# Designing a minibinder against the antitoxin HicB

Target sequence: MKTIKVIIEQAENNYCAYLESIDGIVAVGDSIEEIKANMCDSIQVLKDECDEFGYEFPEELQGEYELFYQMDVKSVLEFYTGIFTKAGLERITGINQKQLWHYASGGRKPRPEQALKIETALHKLGKELLAINL

Starting binder, 80 residues: SLLRDLAMRLFSAVMTKDEDAFEEVKEALREYVEEYGKNSEKLAFVIRILIRLERRHSKRKGKEPNKEVLEFLEDLLERV

Co-folded model of the target and the binder:
């Protein structure tokens, strides 16, 4: 079973996604669930176009495969620097402000360990926010 | 790629109803096609994909396709 990576970018007002290996296959949506549905639509559209015009369907998409959705750390950090200060993001993630800036600007790609720290911190914050009763 | 980024920007601008972004991305796509699109089967193929995608997304949501987007993409395709 092949695994095909889908990159999700968090934009200001929605999400965007694309297949890492195939140009022209994109999706936009208001939620991650909508992104997944629209990506499936995009793949079917590719198949329909290939069938209609006699082009070969990409080998990566033939046979059994699964989509692996991965959010782009740069886009997530860019989004949350519009909500929190960089000092605030350092406080919740434990990652130095300069390093967070490098990740948000695209000057450095975080290692999986650092990406996990960011993810874990945001998940923890989400649980705390949901616990607020005013 | 640049083409992928422009495609995402196009649909995002339409979805978010950002008129300035929509005009900017249309101009960027026109420039891309003018510079790189002459006799490009790959570019024509990608543009046709985007046309089908607009129709499929609209149909799934029970809406008419965005005529302005379709007219733009079809005009763009004719220049390739």
């Amino acid at each position: 079973m092949k695994t095909i990576k889908v990159i999700i970018e968090q934009a200001e007002n929605n999400y965007c996604a694309y297949l890492e290996s195939i140009d022209g296959i994109v999706a936009v949506g208001d939620s991650i669930e909508e992104i997944k549905a629209n990506m499936c639509d995009s793949i079917q559209v590719l198949k329909d176009e290939c069938d209609e015009f006699g082009y070969e369907f990409p080998e990566e998409l033939q046979g059994e495969y699964e989509l692996f959705y991965q959010m782009d750390v740069k886009s997530v950090l860019e989004f949350y620097t519009g909500i929190f200060t960089k000092a605030g993001l350092e406080r919740i993630t434990g990652i130095n402000q300069k390093q967070l800036w490098h990740y948000a600007s695209g000057g450095r790609k975080p290692r999986p360990e650092q990406a996990l720290k960011i993810e874990t911190a945001l998940h923890k914050l989400g649980k705390e926010l949901l616990a607020i009763n005013l | 790629s640049l083409l992928r980024d422009l495609a995402m920007r196009l649909f995002s601008a339409v979805m978010t109803k950002d008129e300035d972004a929509f005009e900017e991305v249309k101009e960027a796509l026109r420039e891309y096609v003018e510079e790189y699109g002459k006799n490009s089967e790959k570019l024509a193929f990608v543009i046709r994909i985007l046309i089908r995608l607009e129709r499929r997304h609209s149909k799934r949501k029970g809406k008419e396709p965005n005529k302005e987007v379709l007219e733009f993409l079809e005009d763009l395709l004719e220049r390739v």

The site on HicB combines a strand surface, including Y18, V26 and V28, with a helical stretch from E34 to F53 and nearby loops. The binder faces it with helices 1 and 3. Every structure and outcome here is a computed prediction, untested by experiment.

Each round mutates the incumbent, the best design so far, and is judged against it. Mutations always refer to the binder.

## Round 1: R60K

Problem: What happens when lysine replaces arginine in helix 3?

Solution: R60K makes little difference in silico. Lysine keeps the packing and salt bridge with target D41 but loses the hydrogen bond to target N38, while binder K61 loses its salt bridge to target E34. Keeping the positive charge may be enough here. The starting design stays.

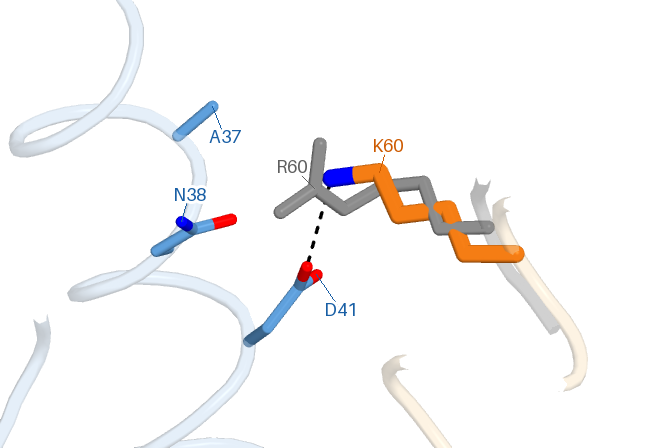
R60K near target A37, N38 and D41, with the old side chain gray, the new one orange and target residues blue. Each close-up shows one of several predicted models, with close polar atoms joined by dashes; some don't hold up in repeat predictions, and the text doesn't count them.

## Round 2: M15Q

Problem: How does M15Q, in helix 1, fare?

Solution: Predicted binding is about the same. Methionine lies against target N14, V28, G29 and D30; glutamine keeps V28 and G29 and hydrogen-bonds to D30. Binder H57 also gains a hydrogen bond to target D41. Polar contacts may offset the lost packing, and the incumbent stands.

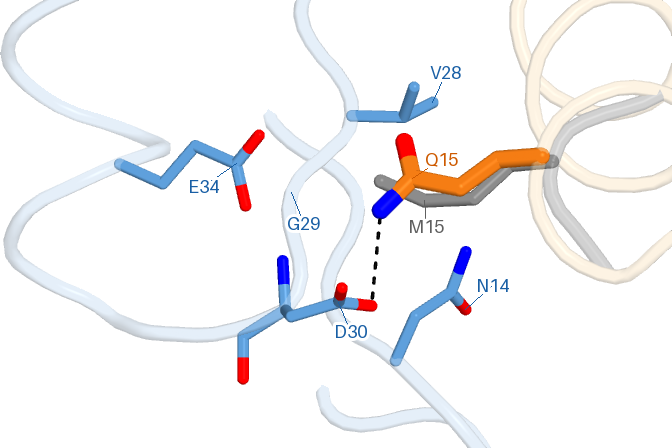
M15Q beside target N14, V28, G29 and D30.

## Round 3: I49E

Problem: What does I49E do in helix 3?

Solution: It gives a far poorer predicted binder and is dropped. Isoleucine nestles against target V45, L46 and E49, whereas the mutant cannot be placed reliably on the target. A carboxylate is probably costly to bury against hydrophobic side chains, especially beside another acid.

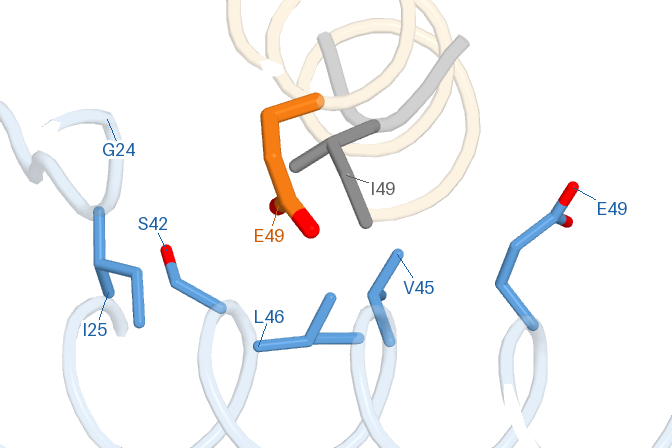
I49E with target V45, L46 and E49.

## Round 4: M15F/I49Y/R52Y

Problem: How do three aromatic substitutions across helices 1 and 3 perform?

Solution: They underperform badly in silico and are discarded. No dependable binding arrangement emerges, so the new contacts are unknown. R52Y removes the charge that pairs with target E49 and E52, and rings may be too bulky at binder positions 15 and 49, but no single mutation can be blamed.

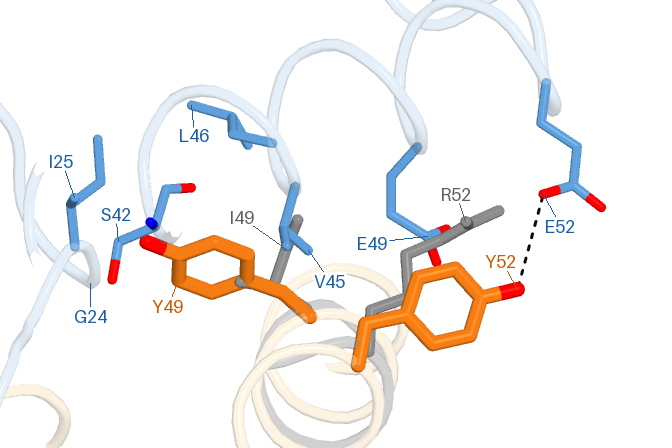
I49Y and R52Y near target V45, L46, E49 and E52.

## Round 5: V46R

Problem: What follows from V46R in helix 3?

Solution: The mutant is a better predicted binder and becomes the incumbent. Valine only grazes target G24, while arginine reaches target D23 to form a salt bridge. Binder R48 loses its hydrogen bond to target Y55. A longer, polar side chain plausibly suits this acidic loop better than valine does.

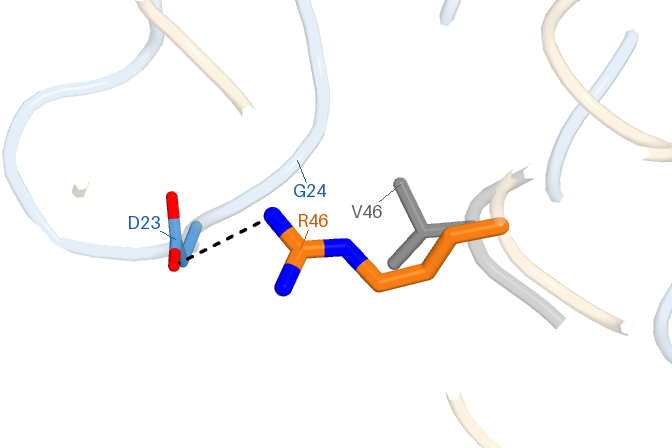
V46R beside target D23 and G24.

## Round 6: L53Y

Problem: How does L53Y, in helix 3, compare?

Solution: It draws level in silico and is not kept. Leucine touches target S42, and tyrosine adds target V45. Meanwhile binder R4 loses contact with target V26, and binder H57 with target N38, so gains and losses may cancel.

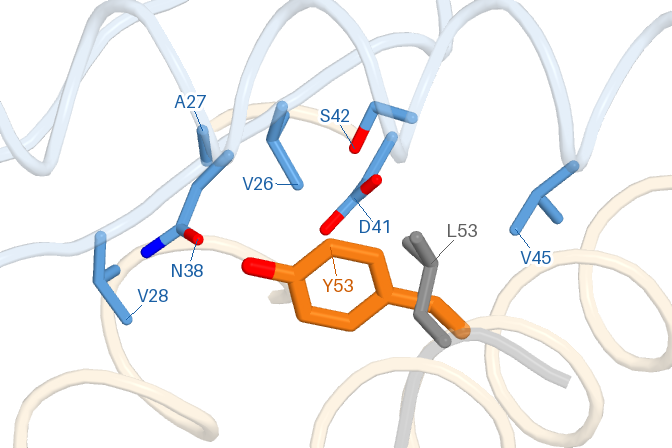
L53Y near target N38, S42 and V45.

## Round 7: E41D

Problem: What is the effect of E41D in helix 3?

Solution: The prediction hardly moves, and E41 stays. Glutamate packs against target Y55 and hydrogen-bonds to it, while the shorter aspartate scarcely reaches it. That contact appears to contribute little.

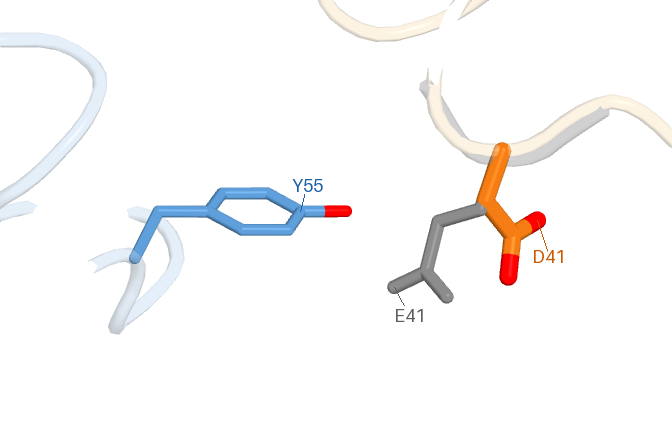
E41D beside target Y55.

## Round 8: R4Y/R48N/L53F

Problem: What comes of R4Y in helix 1 with R48N and L53F in helix 3?

Solution: This is a much poorer predicted binder, so the incumbent remains. Binder Y4 trades target Y18 for G24 while keeping V26. Binder N48 loses arginine's salt bridge to target E49 and only brushes target E49 and F53. The new phenylalanine touches target S42, as leucine does.

Elsewhere, despite some new contacts, binder M8 loses target C16 and binder I49 loses target L46. The missing salt bridge is a plausible cause, but it is not tested alone.

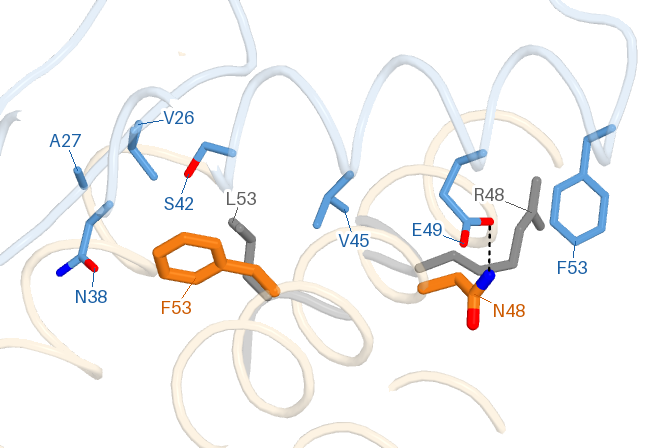
L53F and R48N with target S42, E49 and F53.

## Round 9: H57V

Problem: How does the design respond to H57V in helix 3?

Solution: H57V outperforms the incumbent in silico and replaces it. Histidine and valine both rest against target N38 and D41, so the contacts do not explain the gain. A nonpolar side chain may simply sit more comfortably here.

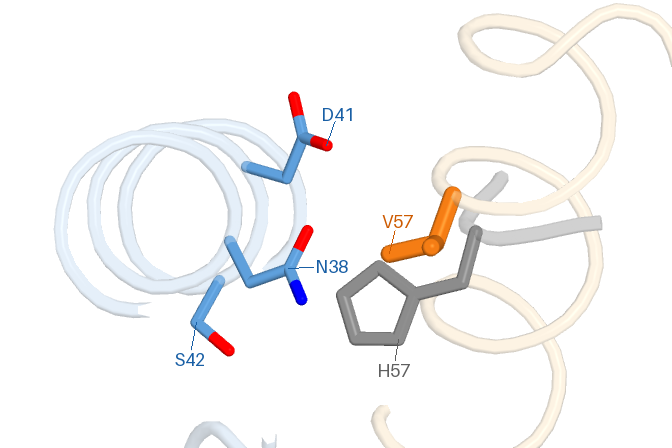
H57V beside target N38 and D41.

## Round 10: T16A/E24K/L53Y

Problem: What happens with one mutation in each of helices 1, 2 and 3?

Solution: The combination is a better predicted binder, and all three mutations carry forward. Binder A16 keeps target N13 but gives up N14, to which binder S12 gains a backbone hydrogen bond. Binder position 24 has no steady target contact before or after.

Where leucine touches target D41, S42 and V45, binder Y53 packs against target A27, N38 and S42 and hydrogen-bonds to the V28 backbone. This link between the target's strand and helix looks useful, but L53Y alone is neutral in round 6, so the credit belongs to the set.

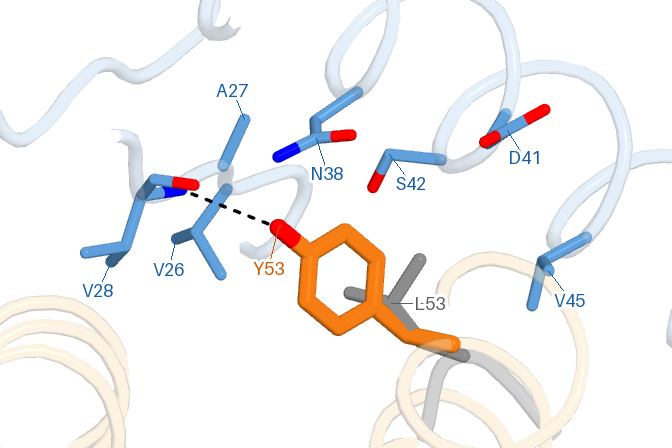
L53Y among target A27, V28, N38 and S42.

## Round 11: R4K/A7R/M15E

Problem: How does this trio of helix 1 mutations do?

Solution: It falls far behind in silico and is set aside. Binder K4 keeps target V26 but loses Y18. Binder R7 contacts target G24 and hydrogen-bonds to its backbone, where alanine merely skims target V26. Binder E15 exchanges methionine's packing for a negative charge near target D30 and E34.

Binder S1 also loses its hydrogen bond to target D23, and M8 its contact with target A17. Repulsion at position 15 is a reasonable suspect, since neutral glutamine is tolerated there, though the mutations are not separated.

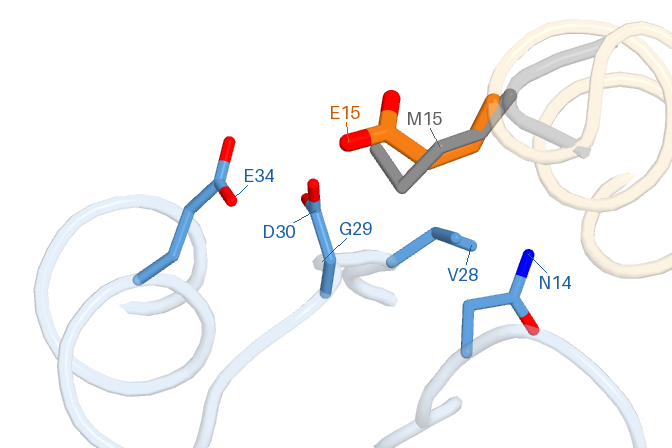
M15E near target V28, D30 and E34.

## Round 12: R46Q

Problem: What does glutamine do at position 46 of helix 3?

Solution: R46Q roughly ties in silico, and arginine is retained. In this incumbent, arginine hydrogen-bonds to the backbone of target D23 and packs against G24; glutamine makes only glancing contact with them. The gain in round 5 may therefore owe more to replacing valine with a polar residue than to the salt bridge.

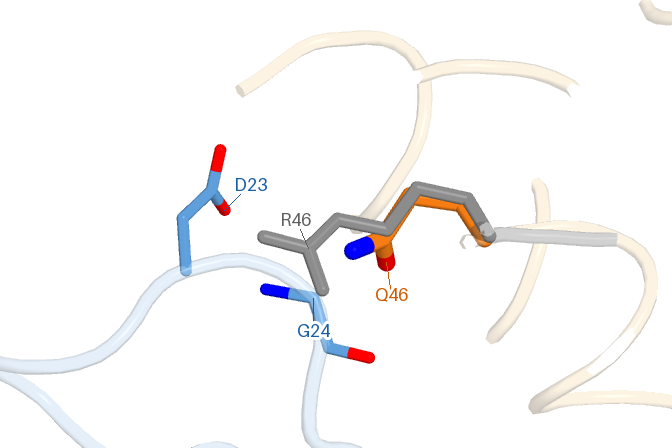
R46Q beside target D23 and G24.

## Round 13: R4Q/F11H/S12A

Problem: What results from these three changes to helix 1?

Solution: The mutant underperforms in silico and is not adopted. Binder Q4 keeps target Y18 and V26 and adds D23 and G24, hydrogen-bonding to the G24 backbone. Binder H11 touches target V28, as phenylalanine does, but is more polar. Binder A12 loses serine's hydrogen bonding to target N14.

Binder M8 also loses target C16 and A17, and M15 loses target N14, suggesting that helix 1 sits less snugly.

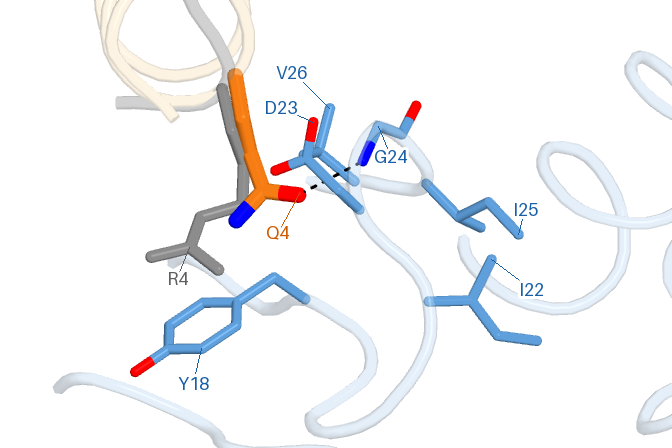
R4Q with target Y18, D23, G24 and V26.

## Round 14: R4Q

Problem: How does R4Q perform alone?

Solution: Predicted binding is essentially unchanged, and R4 stays. Glutamine preserves the packing against target Y18 and V26 and adds a hydrogen bond to the target G24 backbone. The loss in round 13 thus probably involves F11H, S12A or both.

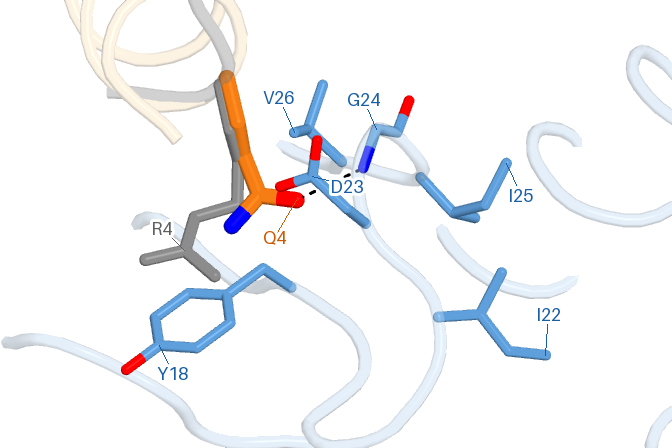
R4Q near target Y18, G24 and V26.

## Round 15: V57L

Problem: What changes with leucine at position 57 of helix 3?

Solution: V57L is on a par with the incumbent in silico and is not kept. Leucine covers target N38 and D41 as valine does, although binder Y53, R60 and K61 lose packing against target N38, A37 and E34, respectively. Either aliphatic side chain seems acceptable.

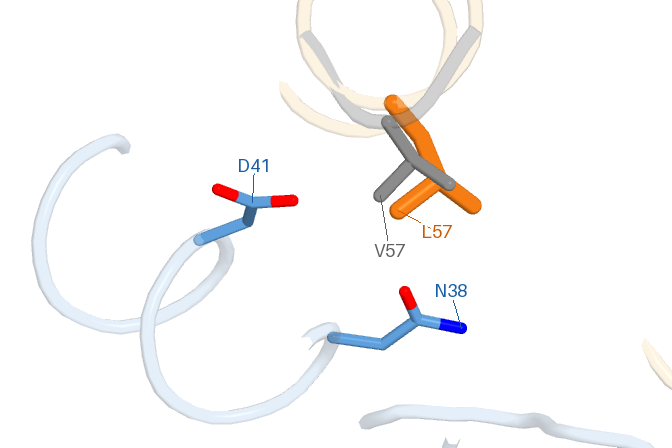
V57L beside target N38 and D41.

## Round 16: R48L/Y53H/R60K

Problem: How do these three helix 3 mutations fare together?

Solution: They make a far poorer predicted binder and are dropped. Binder L48 keeps target F53 but loses the salt bridge to target E49. Binder H53 hydrogen-bonds to target S42 but gives up tyrosine's contacts with target A27, V28 and N38. Binder K60 keeps only target D41, and binder R52 loses packing against target V45 and D48.

R60K is tolerated in round 1, which casts suspicion on the other two. Round 8 also removes R48 and falls sharply, though neither round isolates it.

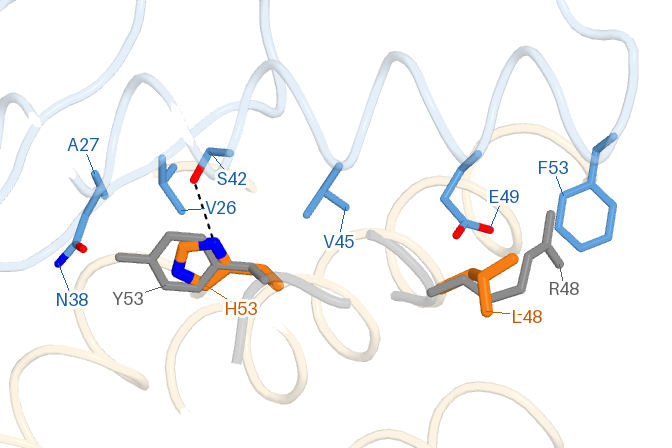
Y53H and R48L with target A27, N38, S42, E49 and F53.

## Round 17: V57E

Problem: What about glutamate at position 57?

Solution: V57E underperforms in silico, so valine stays. Glutamate still touches target N38 and D41, but brings its negative charge close to that aspartate. Its binder neighbors lose the same packing as with the tolerated leucine, which points to charge as the likely cause.

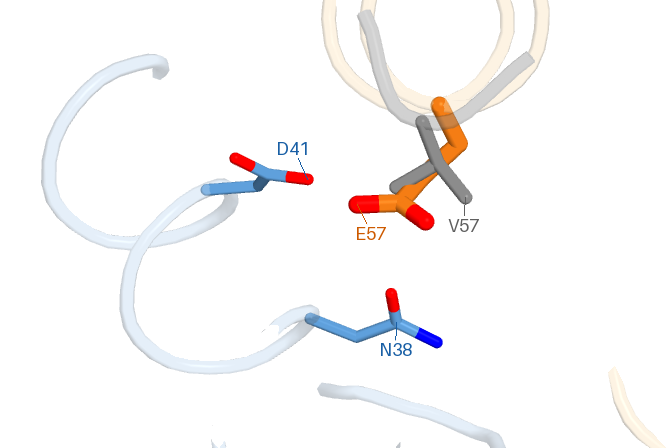
V57E beside target N38 and D41.

## Round 18: F45V

Problem: What is the effect of F45V in helix 3?

Solution: The two designs are about even in silico, and the incumbent holds. Phenylalanine spans target L46, E49, C50 and Y55, while valine reaches only E49 and Y55. The ring's extra coverage appears dispensable.

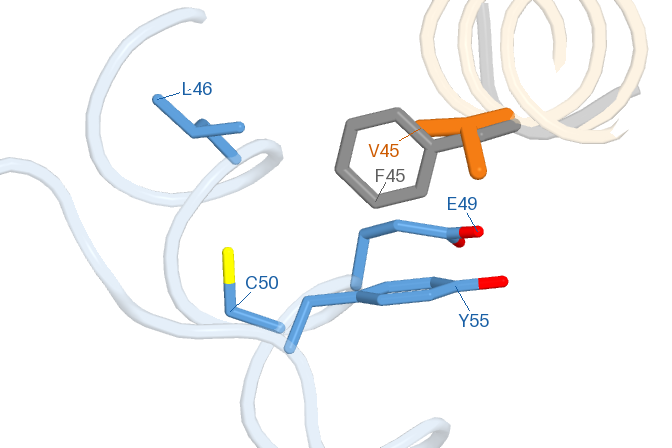
F45V with target L46, E49, C50 and Y55.

## The final design

The overall best comes from round 10 and carries T16A/E24K/V46R/L53Y/H57V. It is a far better predicted binder than the starting design, with a confidently modelled interface.

Final sequence: SLLRDLAMRLFSAVMAKDEDAFEKVKEALREYVEEYGKNSEKLAFRIRILIRYERRVSKRKGKEPNKEVLEFLEDLLERV

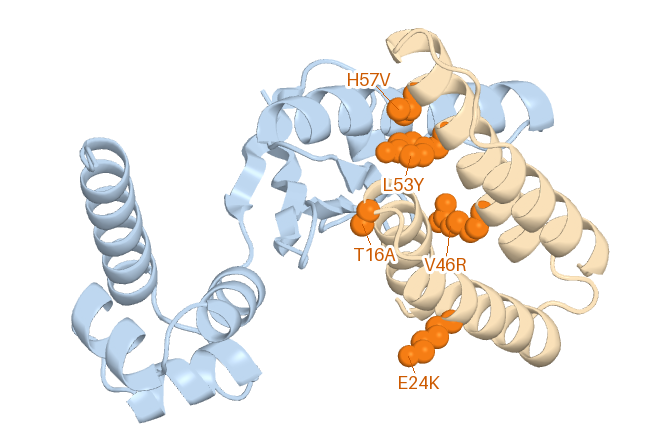
The final complex, with the target pale blue, the binder pale orange and side chains that differ from the start as orange spheres.

## What HicB wants from a binder

Along the target's helix, the predictions favor a hydrophobic center flanked by positive charge. Binder I49 sits against target V45 and L46, while binder R48, R52, R56, R60 and K61 pair with target E49, E52, D41 and E34. Position 57 favors an aliphatic residue and position 46 a long polar one. Binder Y53, linking strand and helix, is favored as part of a combination.

On the strands and adjoining loops, the preferred model has binder M8, F11 and M15 providing packing and S12 hydrogen-bonding to target N14. Taken singly, glutamine is tolerated at binder positions 4 and 15, aspartate at 41, valine at 45 and lysine at 60.

The predictions disfavor glutamate at binder positions 49 and 57, and probably at 15, all near target acids. On the weaker evidence of combined mutations, they also argue against removing R48, changing F11 and S12 together, or placing aromatic rings at 15, 49 and 52 at once.